Designing a minibinder against a DUF3168 domain-containing protein

A tryptophan sits on a strand of the target, a DUF3168 domain-containing protein from Pseudomonadota. The site around it combines strands and loops bearing hydrophobic, polar and charged side chains.

Target sequence: MSLEAKLKALLGPLVDGRAYADVTPDKPAFPLIVYQGAGGAEQWYVEGKRREKRHQRVQVYVWSTSRMEASAIADQIGTALCESDFPAVEPYGAPTSLYEEAIKKYGTRQDFGIWYLP

Starting binder, 75 residues long: DKYDHFTKDERKEVERLRRILREIARESKDAEDFKRRVKEFLKEIKKGGYKDPETIRFNAILISRNIADDIERNQ

A model of the two together, with the target as the first chain:
Amino acid sequence: MSLEAKLKALLGPLVDGRAYADVTPDKPAFPLIVYQGAGGAEQWYVEGKRREKRHQRVQVYVWSTSRMEASAIADQIGTALCESDFPAVEPYGAPTSLYEEAIKKYGTRQDFGIWYLP
Amino acid sequence: DKYDHFTKDERKEVERLRRILREIARESKDAEDFKRRVKEFLKEIKKGGYKDPETIRFNAILISRNIADDIERNQ
């Protein structure tokens, strides 16, 4: 199961299934979550063999019609990831506030380092 | 497929959008130059006859944020 599929399964319940990798569908309903992979080093076993666990930096966005709703979902995301079955999750700072004029929605962004089993 | 929720047309527009934004990135000197060029590209989306220009502009912003972060990380 891919990291994207694992994230959808974990995060989708927070937003009535509206968790998407990279981009949204046309005319999406809100609230929604978008998660995007960023550059990260692939780790190898000490002896030069490929590790079974993989690491990915993931950028997680919430978008909503309400600032308070976006912030509440961002907190729920942090809890869900930290309490998940992922081998390790490291938040990179607190959620930051955004407003996106293109869709006139409030947002948050928080990045996580996620160790996962492929 | 991470895009299972998307129609065939939506996937085509996203793939075209990624291609355009990656080309802009290749032509850009740094992240600030990239962001400036993306801002100009977003103005053109309003004119381009897209089925849902607001969603396409939003998705361009999402993709461009990821690309800009990659550029900054490599500086």
């Amino acid at each position: 199961m891919s990291l994207e599929a694992k994230l959808k399964a974990l995060l989708g319940p927070l937003v009535d299934g509206r968790a998407y990798a990279d981009v949204t569908p046309d005319k999406p309903a809100f609230p929604l979550i978008v998660y995007q992979g960023a550059g990260g080093a692939e780790q190898w076993y000490v002896e030069g063999k490929r590790r079974e666990k993989r690491h990915q930096r993931v950028q997680v966005y919430v978008w909503s019609t309400s600032r308070m709703e976006a912030s509440a979902i961002a907190d729920q995301i942090g809890t869900a990831l930290c309490e998940s079955d992922f081998p390790a999750v490291e938040p990179y700072g607190a959620p930051t506030s955004l407003y996106e004029e293109a869709i006139k929605k409030y947002g948050t962004r928080q990045d996580f380092g996620i160790w996962y089993l492929p | 497929d991470k895009y299972d929720h998307f129609t065939k047309d939506e996937r085509k527009e996203v793939e075209r959008l990624r291609r355009i934004l990656r080309e802009i990135a290749r032509e850009s000197k740094d992240a600030e130059d990239f962001k400036r060029r993306v801002k100009e590209f977003l103005k053109e989306i309003k004119k381009g006859g897209y089925k849902d220009p607001e969603t396409i502009r939003f998705n361009a912003i999402l993709i461009s944020r990821n690309i800009a972060d990659d550029i900054e990380r490599n500086q």

All structures and binding outcomes here are a computer model's informed guesses, not measurements. Each trial changes the best binder so far, called the incumbent, and a change is carried forward only if it ranks better.

Trial 1. Problem: In what direction, if any, would Y to W at position 3 and F to W at position 6 move predicted binding? Solution: Downward. In the starting binder's loop, Y3 grazes target D22 and F6 rests against target V23 and T24. The variant cannot be placed reliably on the target, so contacts offer no explanation, and neither change can be blamed alone.

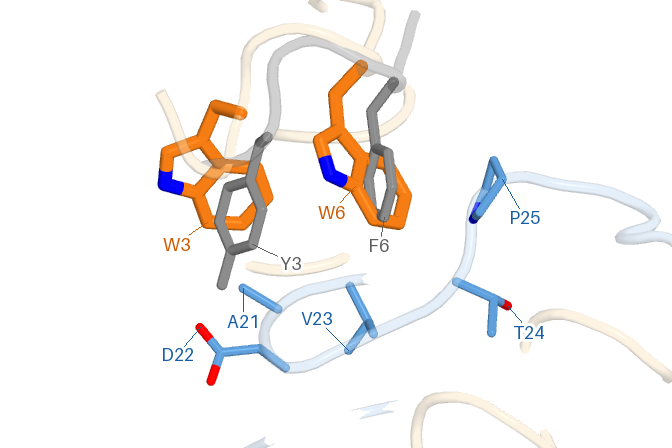
Y to W at position 3 and F to W at position 6, with old side chains gray, new ones orange and target A21 through P25 blue. Dashes in these pictures mark polar contacts in a single prediction; the description keeps to bonds found in a majority of the models.

Trial 2. Problem: Does R to L at position 65 strengthen or weaken the modelled complex? Solution: It strengthens it, giving a new incumbent. Both side chains reach from helix 3 to target Y61, and binder L62 now also meets target V23. The aromatic ring of Y61 may prefer an uncharged, hydrophobic neighbor.

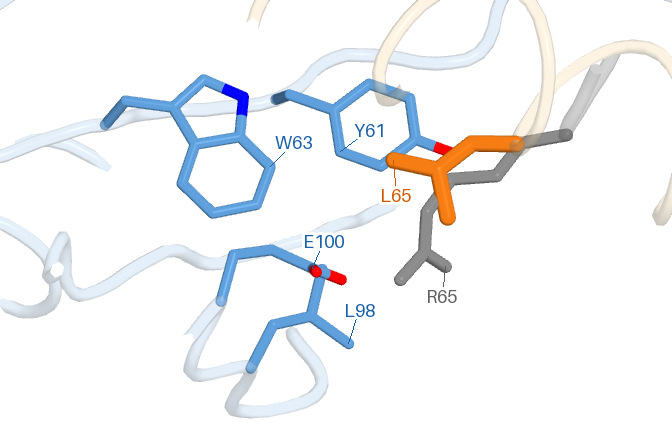
R to L at position 65, with target Y61, W63, L98 and E100.

Trial 3. Problem: True or false: relative to the incumbent, F to L at position 6 is predicted to favor binding. Solution: True, by a wide margin, and the change is kept. Leucine retains contact with target V23 and P25 but leaves T24, while binder H5 gains contact with target A21 and a hydrogen bond to the V23 backbone. A smaller side chain probably lets the two loops settle together.

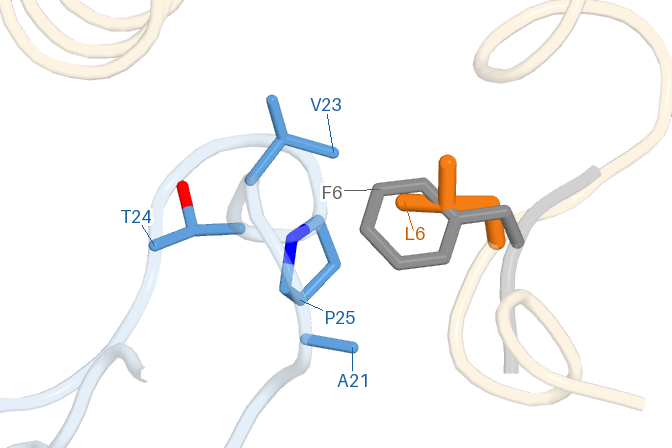
F to L at position 6, with target A21, V23, T24 and P25.

Trial 4. Problem: Which way, if any, would D to N at position 69 move predicted binding? Solution: It stays put. On helix 3, aspartate forms salt bridges with target R57 and R109 but lies near the negative D111. Asparagine keeps a hydrogen bond to target Q59 and bonds to Y61 and R109, so new bonds and relieved repulsion may offset the lost bridges.

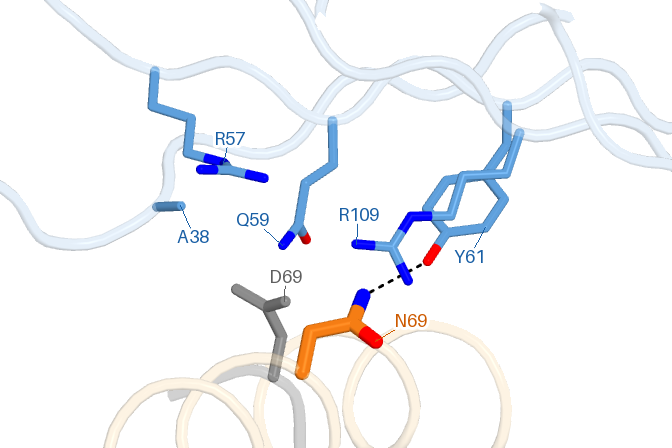
D to N at position 69, with target R57, Q59, Y61 and R109.

Trial 5. Problem: Do I to A at position 56 and R to I at position 57 strengthen or weaken the computed complex? Solution: They strengthen it, and both join the incumbent. Position 56, in helix 3, has no lasting target contact either way. Binder position 57 trades a hydrogen bond to the backbone of target A102 for a light touch on A102 and I103. These contacts do not explain the gain, and neither change is tested alone.

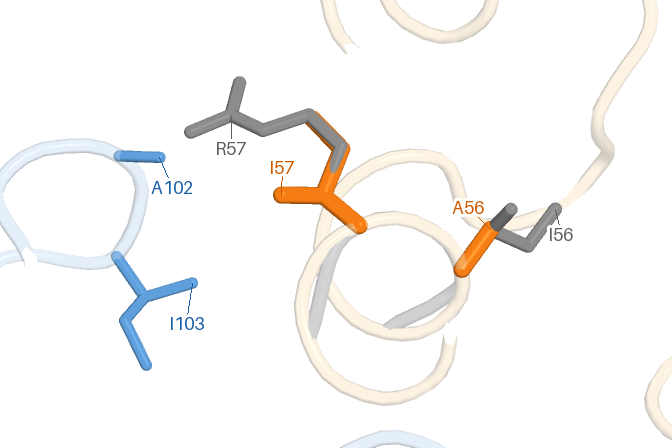
I to A at position 56 and R to I at position 57, with target A102 and I103.

Trial 6. Problem: True or false: E to P at position 54 is expected to favor binding. Solution: False; predicted binding is about the same. Neither residue steadily touches the target. Proline often disrupts helices, but is presumably tolerated this near the start of helix 3.

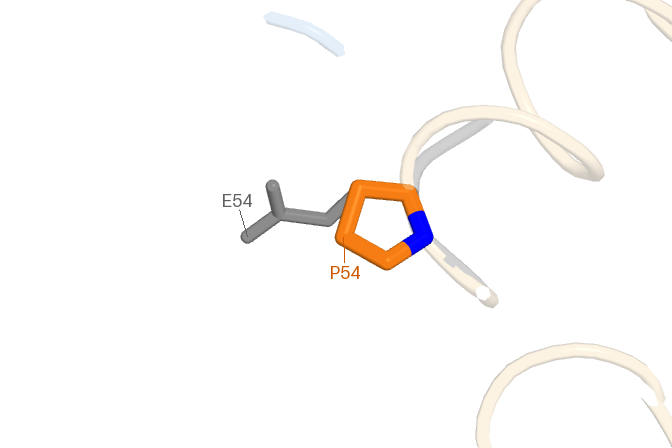
E to P at position 54, with no target residue near enough to draw.

Trial 7. Problem: In what direction, if any, would H to L at position 5 and E to H at position 10 move predicted binding? Solution: Downward. Position 5 keeps target Y20 but loses A21 and the hydrogen bond to the V23 backbone, and binder L6 also leaves V23. On helix 1, position 10 stays against target P25 and D26, replacing charge repulsion with a hydrogen bond to the D26 side chain. The loop's losses may outweigh that relief, though the two effects cannot be separated.

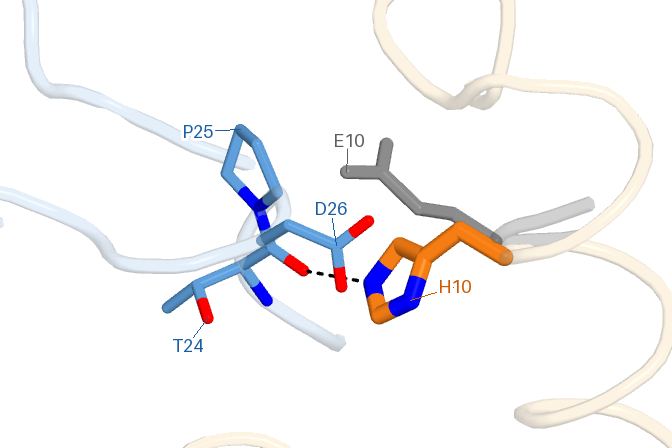
E to H at position 10, with target T24, P25 and D26.

Trial 8. Problem: Does H to Y at position 5 strengthen or weaken the modelled complex? Solution: It does neither. Tyrosine preserves the contact with target Y20 and the bond to the V23 backbone, reaches T24 and P25, and bonds to the A21 backbone. Binder L6 loses target V23, however, which may cancel the gains.

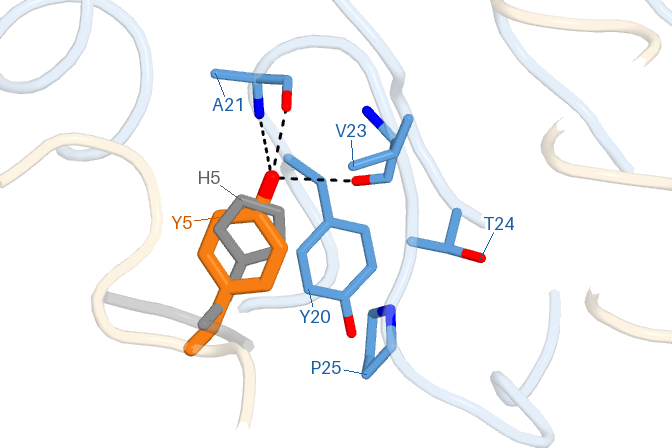
H to Y at position 5, with target Y20, A21, V23, T24 and P25.

Trial 9. Problem: True or false: I to V at position 63 would improve predicted binding. Solution: False; it hardly moves. Isoleucine in helix 3 leans on target V23, whereas the shorter valine only brushes V23 and Q36. This contact seems to contribute little.

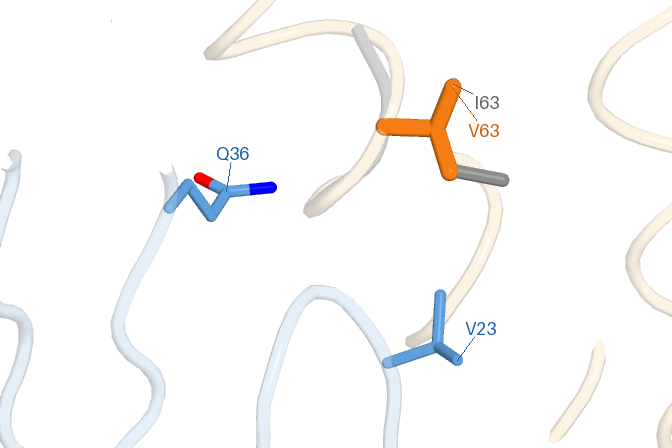
I to V at position 63, with target V23 and Q36.

Trial 10. Problem: Where, if anywhere, would L to M at position 65 move computed binding? Solution: It stays level. Methionine keeps leucine's contact with target Y61 and extends to W63 and E100. Either hydrophobic residue appears to serve, with methionine's reach perhaps offset by the cost of ordering a flexible chain.

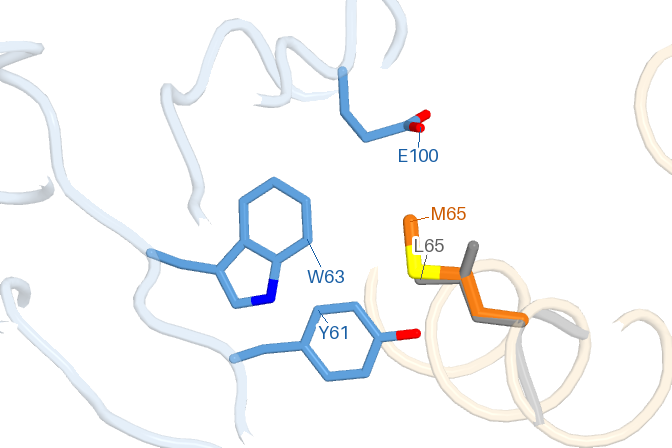
L to M at position 65, with target Y61, W63 and E100.

Trial 11. Problem: Does N to L at position 66 strengthen or weaken the predicted complex? Solution: Neither. From helix 3, asparagine hydrogen-bonds to target Q59 and the G37 backbone, while leucine lies against Q36 and A38. Those bonds may be worth little more than bonds to water.

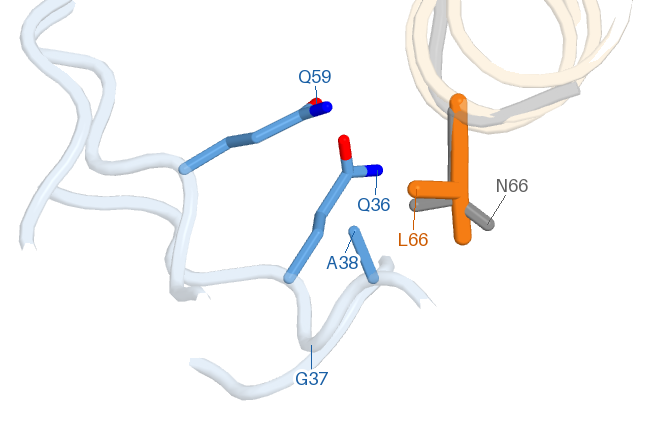
N to L at position 66, with target Q36, G37, A38 and Q59.

Trial 12. Problem: True or false: R to W at position 73 is predicted to favor binding. Solution: False; the prediction is essentially unchanged. Arginine, late in helix 3, sits near the likewise positive target R57 and R109. Tryptophan removes that repulsion and contacts target G40 and R57, so the contacts leave the lack of gain unexplained.

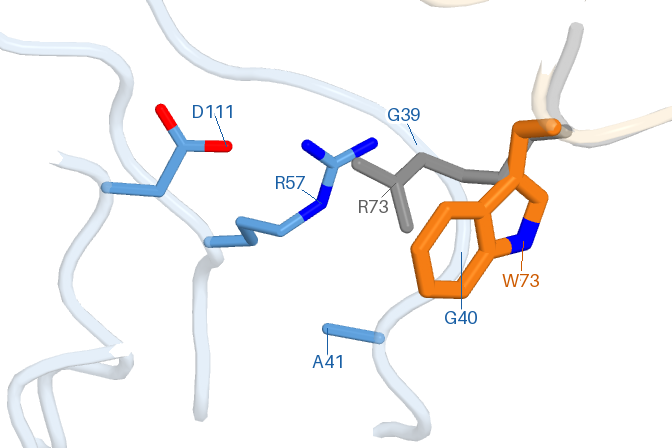
R to W at position 73, with target G40, R57 and D111.

Trial 13. Problem: In what direction, if any, would D to P at position 69 move predicted binding? Solution: Downward. The hydrogen bond to target Q59 and salt bridge with R109 dwindle to glancing contacts. Since neutral asparagine is tolerated here, lost hydrogen bonding or a distorted helix is a likelier cause than lost charge.

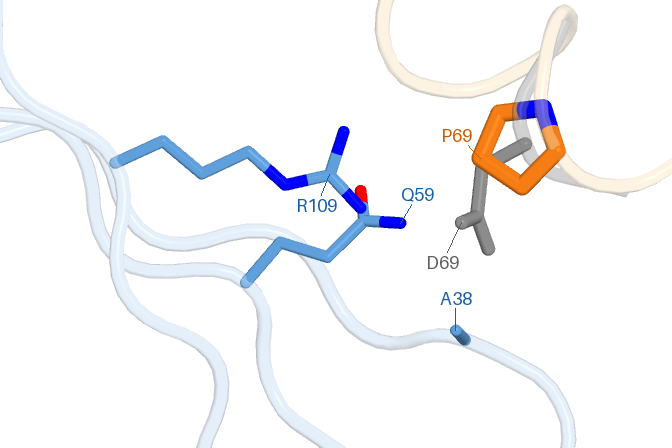
D to P at position 69, with target A38, Q59 and R109.

Trial 14. Problem: Does F to Y at position 58 strengthen or weaken the modelled complex? Solution: It weakens it greatly. Phenylalanine on helix 3 nestles among target T24, P28, F30, L32, W63 and I103, and tyrosine loses T24, L32 and W63. This largely hydrophobic pocket probably lacks room or a bonding partner for the added hydroxyl.

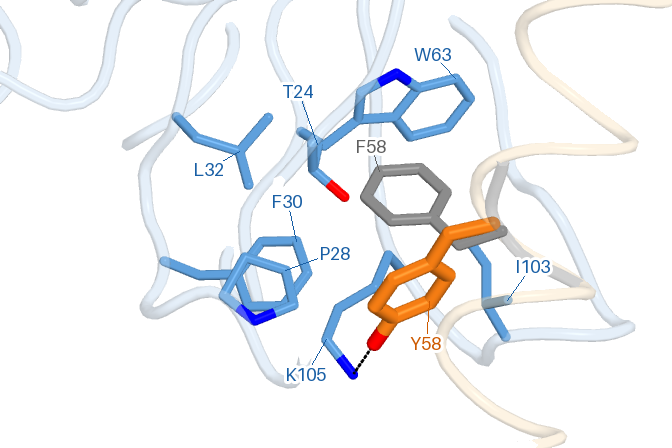
F to Y at position 58, with target T24, P28, F30, L32, W63 and I103.

Trial 15. Problem: True or false: N to S at position 66 would favor computed binding. Solution: False; it is about the same. Serine gives up the hydrogen bonds to target G37 and Q59 and only skims Q36 and Q59, again suggesting that those bonds are dispensable.

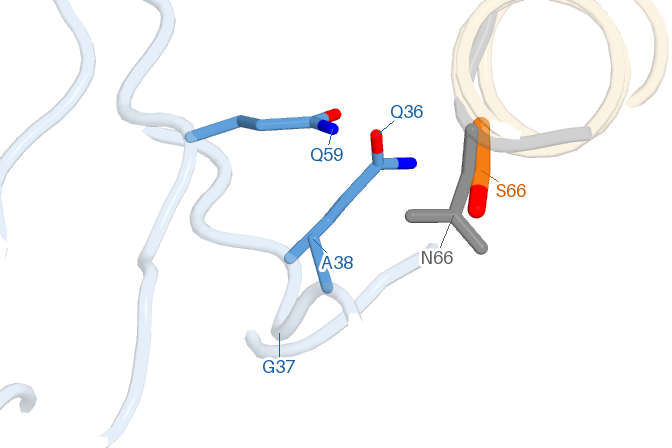
N to S at position 66, with target Q36, G37, A38 and Q59.

Trial 16. Problem: Which way, if any, would H to W at position 5 and E to Y at position 13 move predicted binding? Solution: Neither way. Tryptophan spreads from target Y20 and A21 across V23, T24 and P25 but lacks histidine's backbone bond. Position 13 in helix 1, previously without a steady partner, hydrogen-bonds to target D26. Binder K2 and L6 lose target A21 and V23 respectively, so gains and losses may balance.

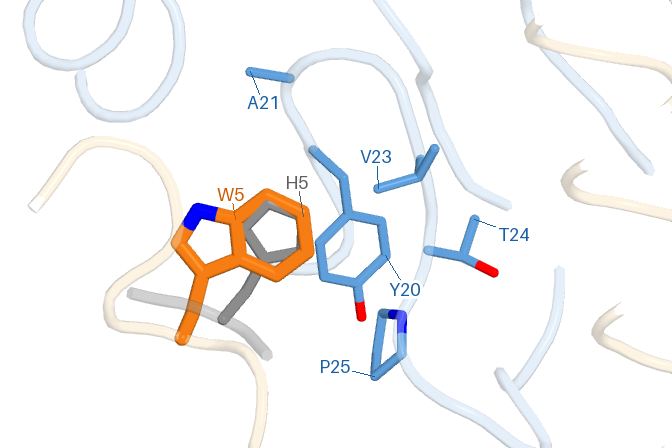
H to W at position 5, with target Y20, A21, V23, T24 and P25.

Trial 17. Problem: Do E to Q at position 13 and F to N at position 58 strengthen or weaken the computed complex? Solution: They weaken it severely. Position 13 makes no steady target contact before or after. Small, polar N58 retains only target I103 from the pocket, and binder D52 loses its salt bridge with target K27. The emptied pocket is the likely cause, in line with trial 14, although this pair does not isolate it.

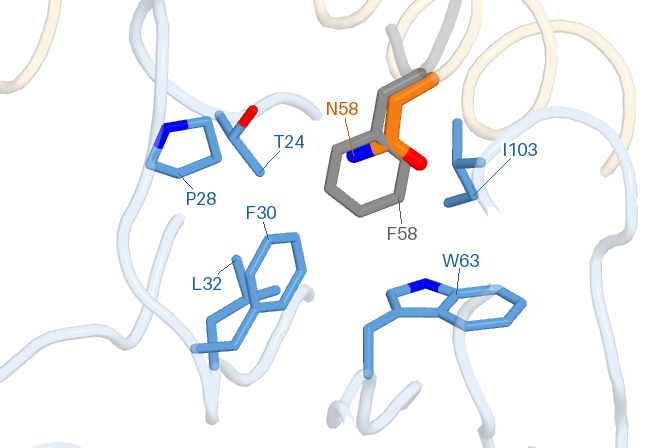
F to N at position 58, with target T24, P28, F30, L32, W63 and I103.

Trial 18. Problem: True or false: V to I at position 14 is expected to favor binding. Solution: False; predicted binding holds steady. Both branched side chains meet target V23 from helix 1, and the extra carbon finds no new partner.

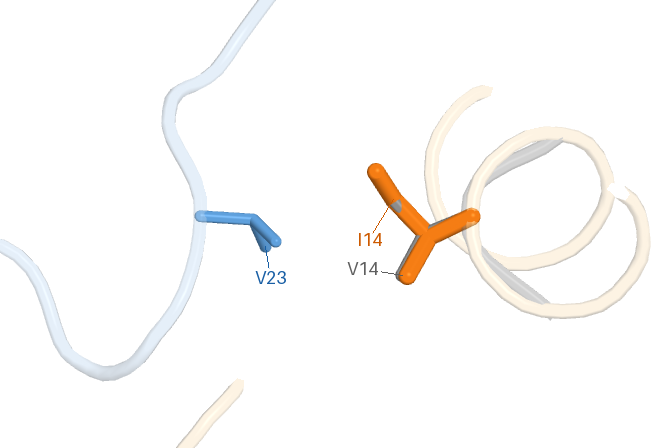
V to I at position 14, with target V23.

The best design is the incumbent from trial 5, which carries L6, A56, I57 and L65. It is predicted to bind far better than the start, and its interface is modelled with confidence.

Final sequence: DKYDHLTKDERKEVERLRRILREIARESKDAEDFKRRVKEFLKEIKKGGYKDPETAIFNAILISLNIADDIERNQ

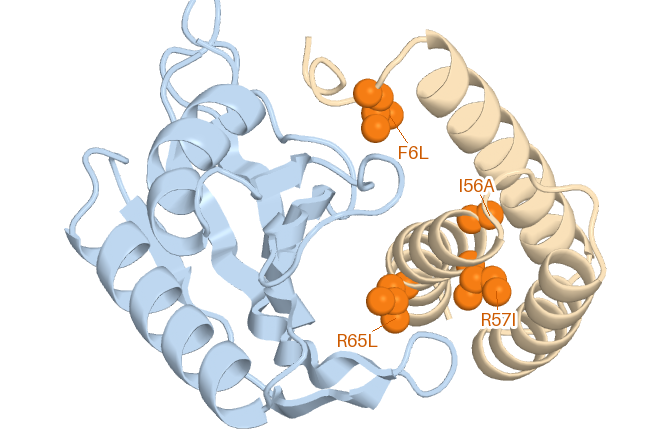
The whole final complex, with the target pale blue, the binder pale orange and side chains that differ from the start as orange spheres.

What does this target want from a binder? The predictions most strongly favor phenylalanine at binder position 58, in the pocket beside target W63, and leucine rather than a large aromatic at position 6, against target V23 and P25. They prefer leucine or methionine to arginine at position 65, beside target Y61, and a hydrogen-bonding aspartate or asparagine at position 69, facing target Q59 and R109. Binder A56 and I57 are favored as a pair, and position 5 appears to accept several aromatic rings.

Binder positions 14, 54, 63, 66 and 73 tolerate the changes tried, without predicted gain. The predictions argue against polar groups at position 58, even a single hydroxyl, and against proline at position 69. They also disfavor the binder pairs W3 with W6 and L5 with H10.